The nanobody in this study covered a mostly helical patch on a DNA-binding NarL/FixJ family response regulator from Actinoplanes. The surface, which also took in some loop residues, mixed acidic and basic side chains with a few hydrophobic ones. None of these nanobodies was made or assayed, so every structure and every effect on binding is a computed prediction.

The target sequence: MTRVLICAVHTLTRLGLRVVVDGCPGAALAGEAADGQRALGLVRSLRPDVLIVDEAPPEVDGVELSWRTRDDPVAPAVLLLLDHGDQRVAEGLRAGVLGMLNKDCEPSELGAAVLAVIAGRRFVSTRPGGRAAPGVPLALARLTPRELEVLALLAGGLSNEEISAQLLVSRPTVKYHVSHLLQKLDVRDRLQAAVFAYQHGITGPTG

The starting nanobody: DVQLQASGGGSVQAGGSLRLSCVASQNLDDFESIGWYRQVPGSQRERVALIHKEETLYAGSVEGRFTISRDNAKNSIYLQMNNLKPEDSAVYYCRARTSTDYWGQGTQVTVSS

Co-folded model of the target and the binder:
């Protein structure tokens, strides 16, 4: 049974998050907090598996919470509800945040994010509503099939060593593919490539 | 009660550098986290850089350009800001956190193109 802590300033938001958690198979609410300092205390005392944060900085800063707890033996997987775009995604990933959603997401998308995070997978969807998928960017069309596989795995948080093992290619080969996909996507580094992948629905290996 | 005094703001041209300082009234090890936020009029304060234990956290917009540091002997934290851009113009506040937040009075940074 996955134990979930929620943190949100507004009571109605906490009620809504409670309903979503109650609807997730294998999840149970362990507690709730109205501010980040209380949430931090509850992380330490309750040792939840997942922390859902409705961001309202500076009082509730989920990136800071994730960052402060990420190396603790009791660190929860963190799912953030955010108002803002690409800069927040990169910050979250550096701080160890596993899931990020726009606050205006549909309840079904939030449920999917909770289930993904419970399973230890990254889930990033910062686009409001999400009804219309954008067309495939020209840059993605230029990637080779191998480069696309590498992009999906790095977006899932795998290191070059882990990608090498999963794709059964050498580490220098993985480094070559990463270098080339960065150039083709015109992104500065690996983290920006992961941000690009999330923005375009490229997440981990598909079965 | 914790008091924080921020200084070092000023005007600079794009590409320039500034160093902000914040002096706390007590030992920095008493805080769970310390760092800098900034605010443009009409917006919420945004996190710029924090220290927790010996680790640092930067906003994506300043990473690689700003460096936060501390000097426990002087109860001081610093923000070295390099390669400044007009969008870095804001009032910069230092913050120390325990069970509550303590804020400095702020220091204005203005970057002209």
């Amino acid at each position: 049974m996955t134990r979930v802590l929620i943190c949100a300033v507004h009571t109605l938001t906490r009620l809504g998050l409670r309903v979503v958690v109650d609807g997730c198979p294998g999840a149970a609410l362990a507690g709730e907090a109205a501010d980040g300092q209380r949430a931090l205390g509850l992380v330490r005392s309750l040792r939840p598996d997942v922390l859902i944060v409705d961001e309202a900085p500076p009082e509730v800063d989920g990136v800071e919470l994730s960052w402060r707890t990420r190396d603790d033996p009791v660190a929860p997987a963190v799912l953030l509800l955010l108002d803002h775009g690409d800069q927040r995604v990169a910050e979250g990933l550096r701080a160890g945040v596993l899931g990020m959603l726009n606050k205006d997401c549909e309840p079904s998308e939030l449920g999917a994010a909770v289930l993904a995070v419970i399973a230890g997978r990254r889930f990033v969807s910062t686009r409001p509503g999400g009804r219309a998928a954008p067309g495939v960017p020209l840059a993605l069309a230029r990637l080779t099939p191998r480069e696309l596989e590498v992009l999906a795995l790095l977006a899932g948080g795998l290191s070059n060593e882990e990608i090498s093992a999963q794709l059964l290619v050498s580490r220098p080969t993985v480094k070559y593919h990463v270098s080339h996909l960065l150039q083709k996507l015109d992104v500065r580094d690996r983290l920006q490539a992961a941000v690009f992948a999330y923005q375009h629905g490229i997440t981990g290996p598909t079965g | 009660d914790v008091q924080l005094q921020a200084s070092g703001g000023g005007s600079v041209q794009a590409g320039g550098s500034l160093r902000l300082s914040c002096v706390a009234s007590q030992n920095l090890d008493d805080f769970e986290s310390i760092g800098w936020y900034r605010q443009v009029p009409g917006s919420q304060r945004e996190r710029v850089a924090l220290i927790h234990k010996e680790e640092t956290l930067y906003a994506g917009s300043v990473e690689g350009r700003f460096t936060i540091s501390r000097d426990n002997a002087k109860n001081s934290i610093y923000l070295q800001m390099n390669n400044l851009k007009p969008e870095d113009s804001a009032v910069y506040y230092c913050r120390a956190r325990t069970s509550t937040d303590y804020w400095g009075q702020g220091t204005q940074v203005t970057v002209s193109s």

Residues were numbered sequentially along each chain, with no antibody numbering scheme. The starting design, which served as the running best at the outset, had no reliable docked position on the target.

The first mutant changed glutamate 32 to leucine and serine 33 to arginine in the nanobody's CDR1, where no contacts could yet be assigned. It was expected to be a weaker binder than the start. It did not dock convincingly either, leaving no contacts to explain the difference.

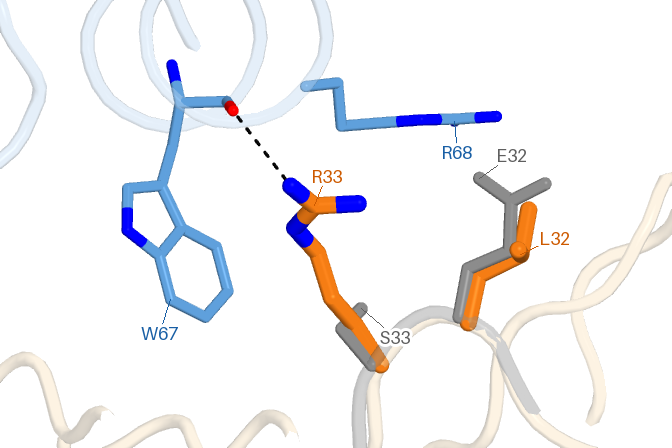
Glutamate 32 to leucine and serine 33 to arginine near target Trp67 and Arg68, with old side chains in gray, new ones in orange and target residues in blue. Throughout, dashed lines are the polar contacts of just the one model drawn; only those that persist from model to model count as bonds in the text.

In CDR2, histidine 52, likewise without assignable contacts, was changed to arginine. This edit was expected to enhance affinity greatly, and the mutant became the running best. The complex now had a well-defined arrangement, in which the new arginine lay against target Trp67, hydrogen-bonded to the backbone of Trp67 and Arg68, and formed a salt bridge with Asp71. Its reach and multiple hydrogen-bond donors probably anchored the loop, despite the like charge of target Arg70 nearby.

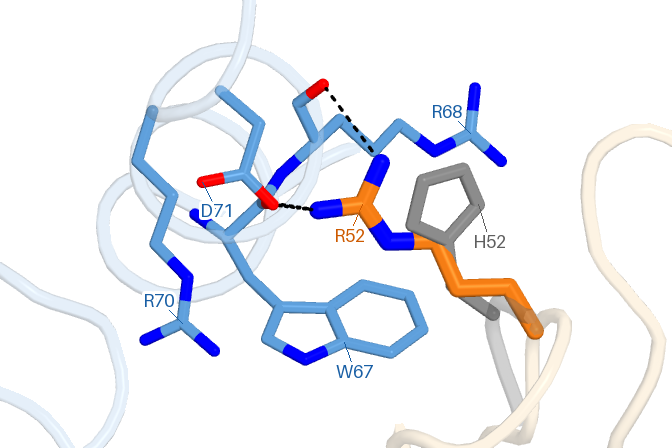
Histidine 52 to arginine, with target Trp67, Arg68, Arg70 and Asp71.

Serine 33 to aspartate was then paired with leucine 57 to isoleucine in CDR2. Both original residues rested on target Trp67, and the leucine also touched Val63. The result was expected to be a much weaker binder, and its placement became uncertain. A charge beside the tryptophan ring or a reshaped hydrophobic contact could have been responsible.

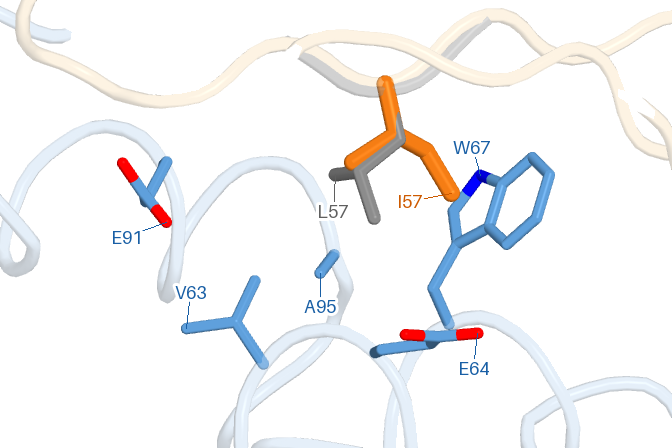
Leucine 57 to isoleucine, with target Val63, Glu64 and Trp67.

Aspartate 101 in CDR3, which sat near the similarly charged target Glu59, was changed to glutamate. A large reduction in affinity was expected, and no dependable binding mode remained. The longer side chain may have carried its negative charge closer to that acid.

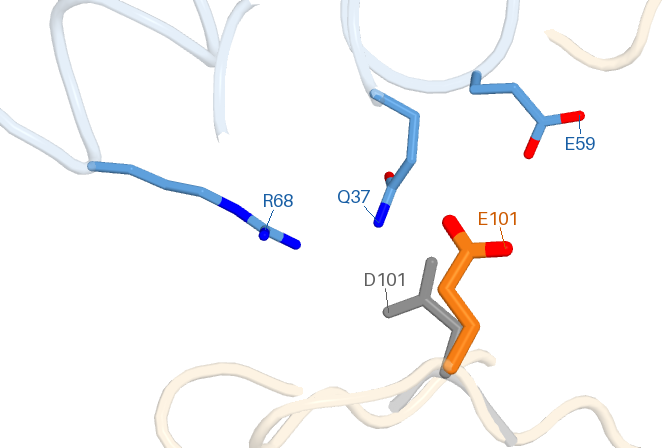
Aspartate 101 to glutamate, with target Gln37, Glu59 and Arg68.

Another mutant combined arginine 52 to tryptophan with leucine 57 to phenylalanine. The arginine had engaged target Trp67, Arg68 and Asp71, while the leucine had covered Val63 and Trp67. The pair was expected to reduce affinity sharply, and the docking lost definition. Tryptophan could not supply the salt bridge, a plausible cause, although the bulkier phenylalanine may have contributed.

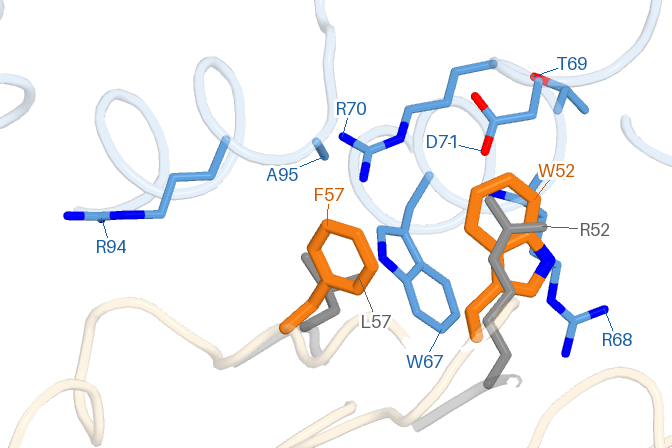
Arginine 52 to tryptophan and leucine 57 to phenylalanine, with target Trp67, Arg68, Asp71 and Ala95.

Glutamate 55 in CDR2 was changed to tyrosine. It had leaned on target Trp67 and formed a salt bridge with Arg70, while lying close to the acidic Asp71. This mutant was expected to be a far weaker binder, and it could not be placed with confidence. The ion pair probably mattered more than any packing an aromatic ring could offer.

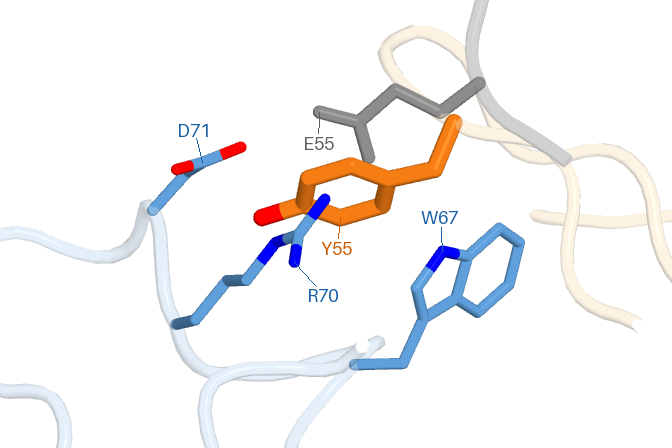
Glutamate 55 to tyrosine, with target Trp67, Arg70 and Asp71.

Glutamate 32 to leucine was next tried alone, now that the glutamate formed a salt bridge with target Arg44. Affinity was expected to fall steeply. The nanobody no longer settled into a clear position, suggesting that this basic part of the target needed an acidic partner.

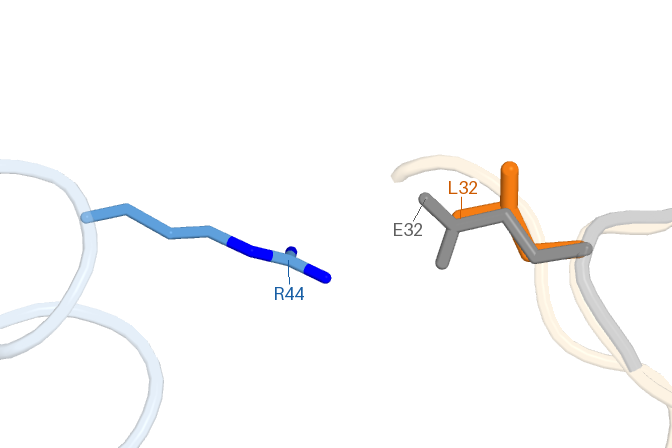
Glutamate 32 to leucine, with target Arg44.

Leucine 50, a CDR2 residue nestled against target Glu64 and Trp67, was changed to valine. The edit was expected to reduce affinity greatly and left the docking unresolved. Valine is also hydrophobic but is shorter, so it may have failed to fill the space beside the tryptophan.

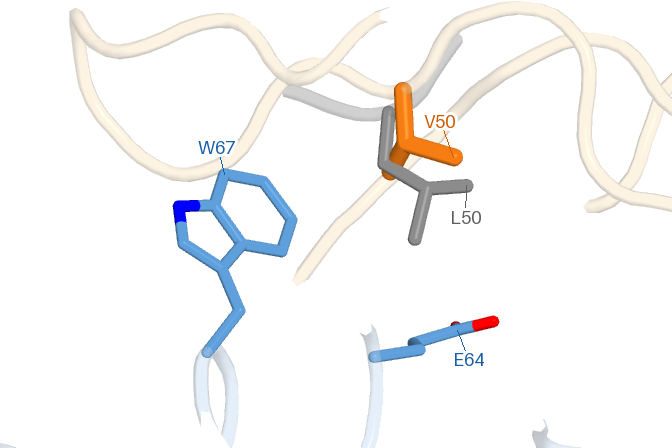
Leucine 50 to valine, with target Glu64 and Trp67.

Leucine 57 to phenylalanine was also combined with alanine 59 to isoleucine in CDR2. The leucine lay on target Val63 and Trp67, whereas the alanine only grazed Glu91. A much weaker binder was expected, with no trustworthy placement. Both edits added bulk, so crowding was a possible reason, but neither could be blamed individually.

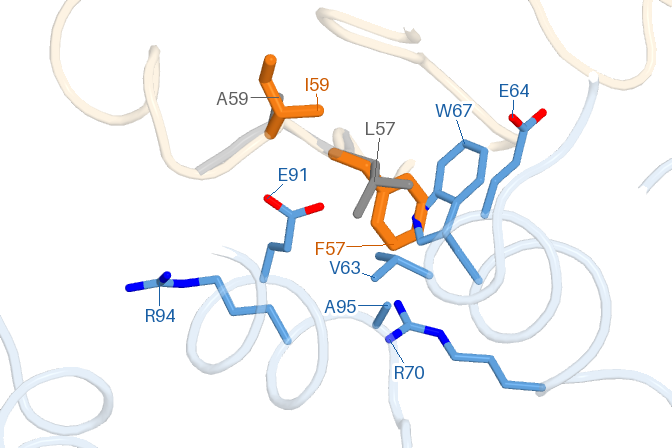
Leucine 57 to phenylalanine and alanine 59 to isoleucine, with target Val63, Trp67, Glu91 and Arg94.

Serine 33 to valine came together with glutamate 55 to aspartate. Both old residues touched target Trp67, and the glutamate paired with Arg70. Together the edits were expected to enhance affinity, and both were carried into the running best.

The valine contacted target Trp67 and Arg68, while the aspartate kept the salt bridge and added a hydrogen bond to Trp67. Elsewhere, nanobody Glu32 gained a salt bridge with target Arg68, and nanobody Leu57 reached target Glu64. Nanobody Arg95 switched its ion pairing from target Glu64 to Glu59 and moved clear of Arg68. A snugger fit around the tryptophan was the likely benefit, though the two edits could not be separated.

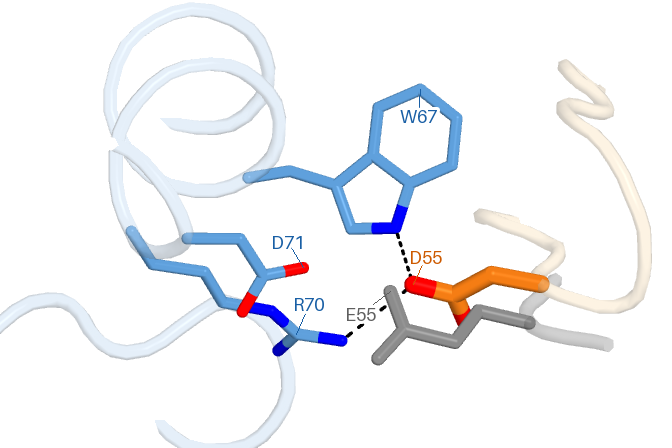
Glutamate 55 to aspartate, with target Trp67, Arg70 and Asp71.

The next mutant changed valine 33 to isoleucine and arginine 52 to leucine. The valine had touched target Trp67 and Arg68, and the arginine had bonded to Asp71 and the Trp67 backbone. It was expected to be a far weaker binder, and no clear complex emerged. Leucine could make neither polar interaction, which probably hurt, although the larger isoleucine may also have fitted poorly.

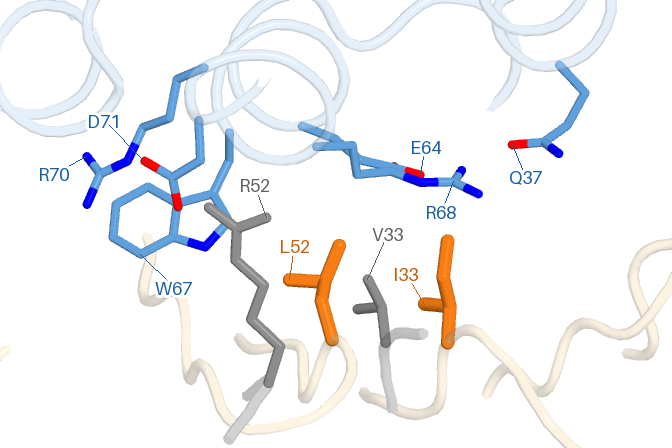
Valine 33 to isoleucine and arginine 52 to leucine, with target Trp67, Arg68 and Asp71.

In CDR3, arginine 97 to glutamate accompanied aspartate 101 to leucine. Each old residue faced a like charge: the arginine pressed against target Arg68, and the aspartate lay near Glu59. This mutant was expected to be a stronger binder and took over as the running best.

The glutamate formed a salt bridge with target Arg68, albeit near the acidic Glu64, and the leucine settled against Gln37 and Glu59. Nanobody Glu32 and Arg52 also made more contact with target Arg68, while nanobody Arg95 lost its salt bridge to target Glu59. Relief of the original repulsions probably helped, but each edit's share was unknown.

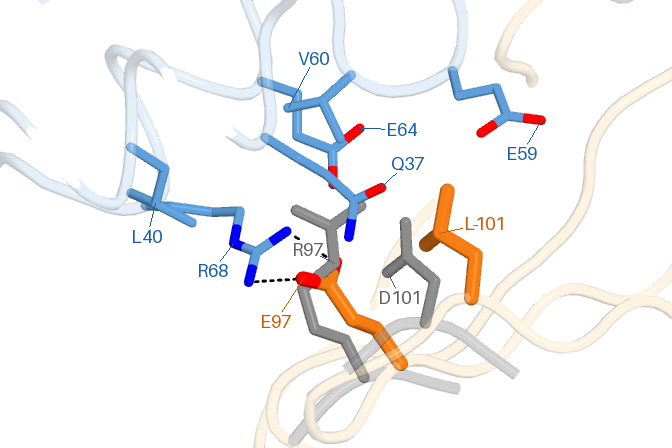
Arginine 97 to glutamate and aspartate 101 to leucine, with target Gln37, Glu59, Glu64 and Arg68.

Glutamate 32 to tyrosine was paired with leucine 50 to tyrosine. The glutamate had bridged target Arg44 and Arg68, and the leucine had rested on Glu64 and Trp67. A large drop in affinity was expected. Nanobody Tyr50 kept the leucine's partners, but Tyr32 merely brushed target Arg68, and nanobody Arg52, Thr56 and Leu57 each lost some contact. The missing salt bridges were a likely cause, as with leucine at 32, and the ring at 50 may have displaced its neighbors.

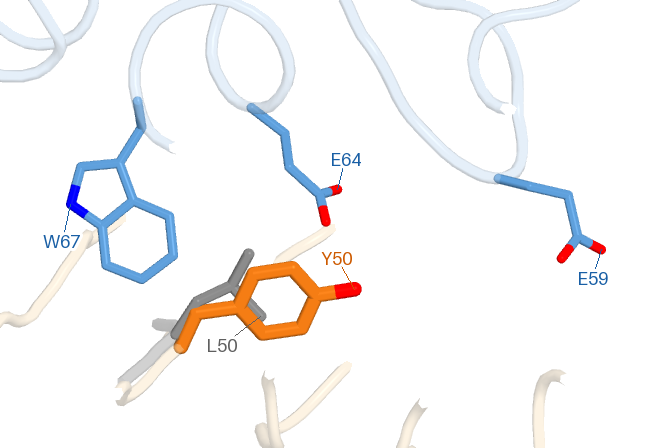
Leucine 50 to tyrosine, with target Glu59, Glu64 and Trp67.

Threonine 56 to tryptophan and tyrosine 58 to glutamate were tried together in CDR2. The threonine made a backbone hydrogen bond to target Trp67, and the tyrosine scarcely reached Glu91. These edits were expected to reduce affinity. Both new residues made only glancing contact, the hydrogen bond disappeared, and nanobody Arg52 no longer lay against target Arg68. The loop may have shifted, though an added acid near target Glu91 could also have been unfavorable.

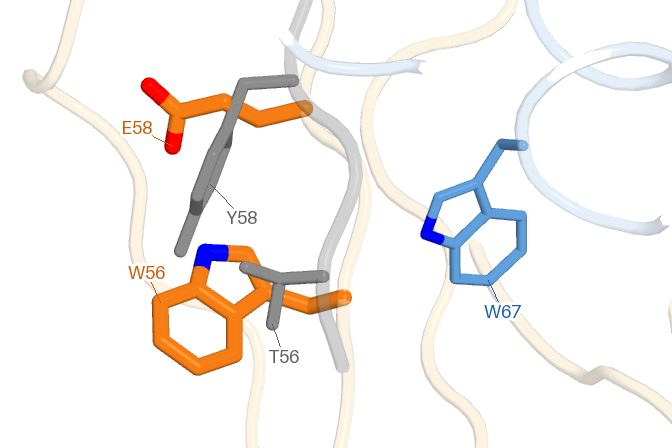
Threonine 56 to tryptophan and tyrosine 58 to glutamate, with target Trp67.

Threonine 98 in CDR3, which had no persistent contact with the target, was changed to serine. Affinity was expected to stay about the same, and the running best was retained. The serine made no lasting contact either, so the missing methyl group probably mattered little.

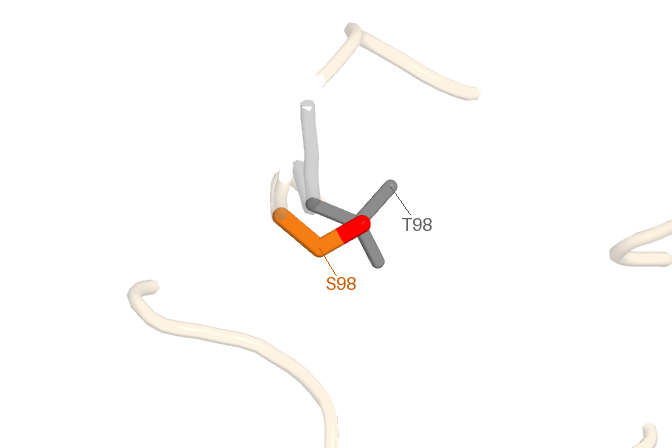
Threonine 98 to serine, with no target residue close enough to be drawn.

Aspartate 55 to proline was combined with serine 99 to proline in CDR3. The aspartate had bonded to target Trp67 and Arg70, while the serine only skimmed Gln37. The mutant was expected to be a weaker binder. Nanobody Pro99 gained a backbone hydrogen bond to target Gln37, but Pro55 kept only its packing on Trp67, and nanobody Glu32 and Arg52 loosened their contact with target Arg68. Losing the acid at 55 probably outweighed the new bond, although either proline could have distorted its loop.

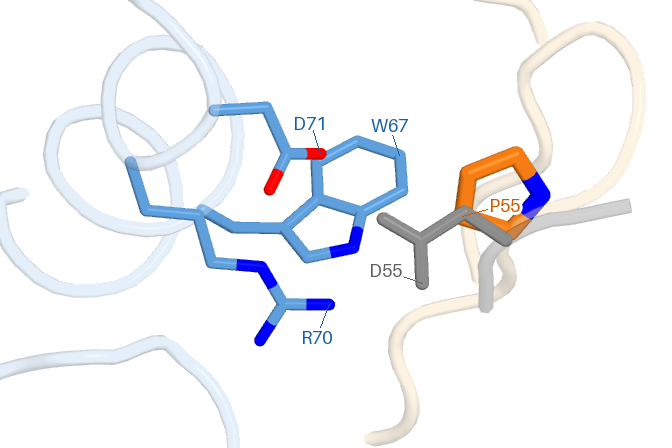
Aspartate 55 to proline, with target Trp67, Arg70 and Asp71.

The best design overall carried serine 33 to valine, histidine 52 to arginine, glutamate 55 to aspartate, arginine 97 to glutamate and aspartate 101 to leucine. It was expected to be a far stronger binder than the start, with a confidently modelled interface.

Its sequence: DVQLQASGGGSVQAGGSLRLSCVASQNLDDFEVIGWYRQVPGSQRERVALIRKEDTLYAGSVEGRFTISRDNAKNSIYLQMNNLKPEDSAVYYCRAETSTLYWGQGTQVTVSS

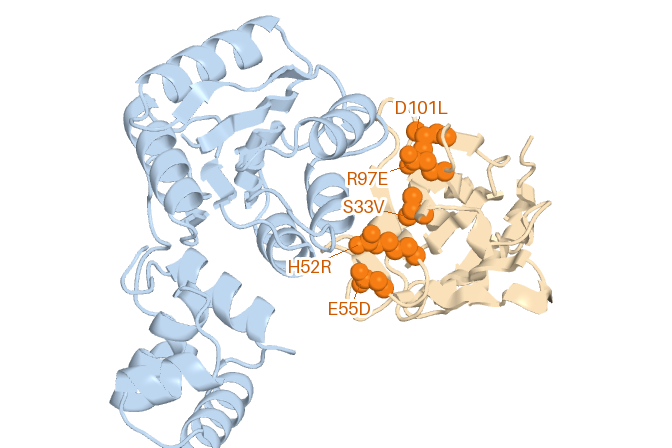
The whole final complex, with the target in pale blue, the nanobody in pale orange and the side chains that differ from the start as orange spheres.

The predictions favored a binder that enclosed target Trp67 with nanobody Val33, Leu50, Arg52, Asp55 and Leu57, supported by a backbone hydrogen bond from Thr56. Hydrophobic side chains of modest size suited this center: valine at 33 and leucine at 50 and 57. Shortening 50 was strongly disfavored, and every mutant with an aromatic ring at 50, 52, 55, 56 or 57 fared worse, although most carried a second edit.

Around that center, the predictions favored matched charges. Nanobody position 52 called for arginine, reaching target Asp71 and the nearby backbone. Acids belonged at 32, facing target Arg44 and Arg68, and at 55, facing Arg70. Glutamate at 97, opposite target Arg68, and leucine at 101, beside target Glu59, were favored as a pair. Nanobody Tyr37, Arg47, Gly60, Glu63 and Arg95 added polar contacts with target Glu59, Asp61, Glu64, Glu91 and Arg94, but were never varied. The main things to avoid were removing the charges at 32, 52 and 55, placing a longer acid at 101, and disturbing the close fit around the target's tryptophan.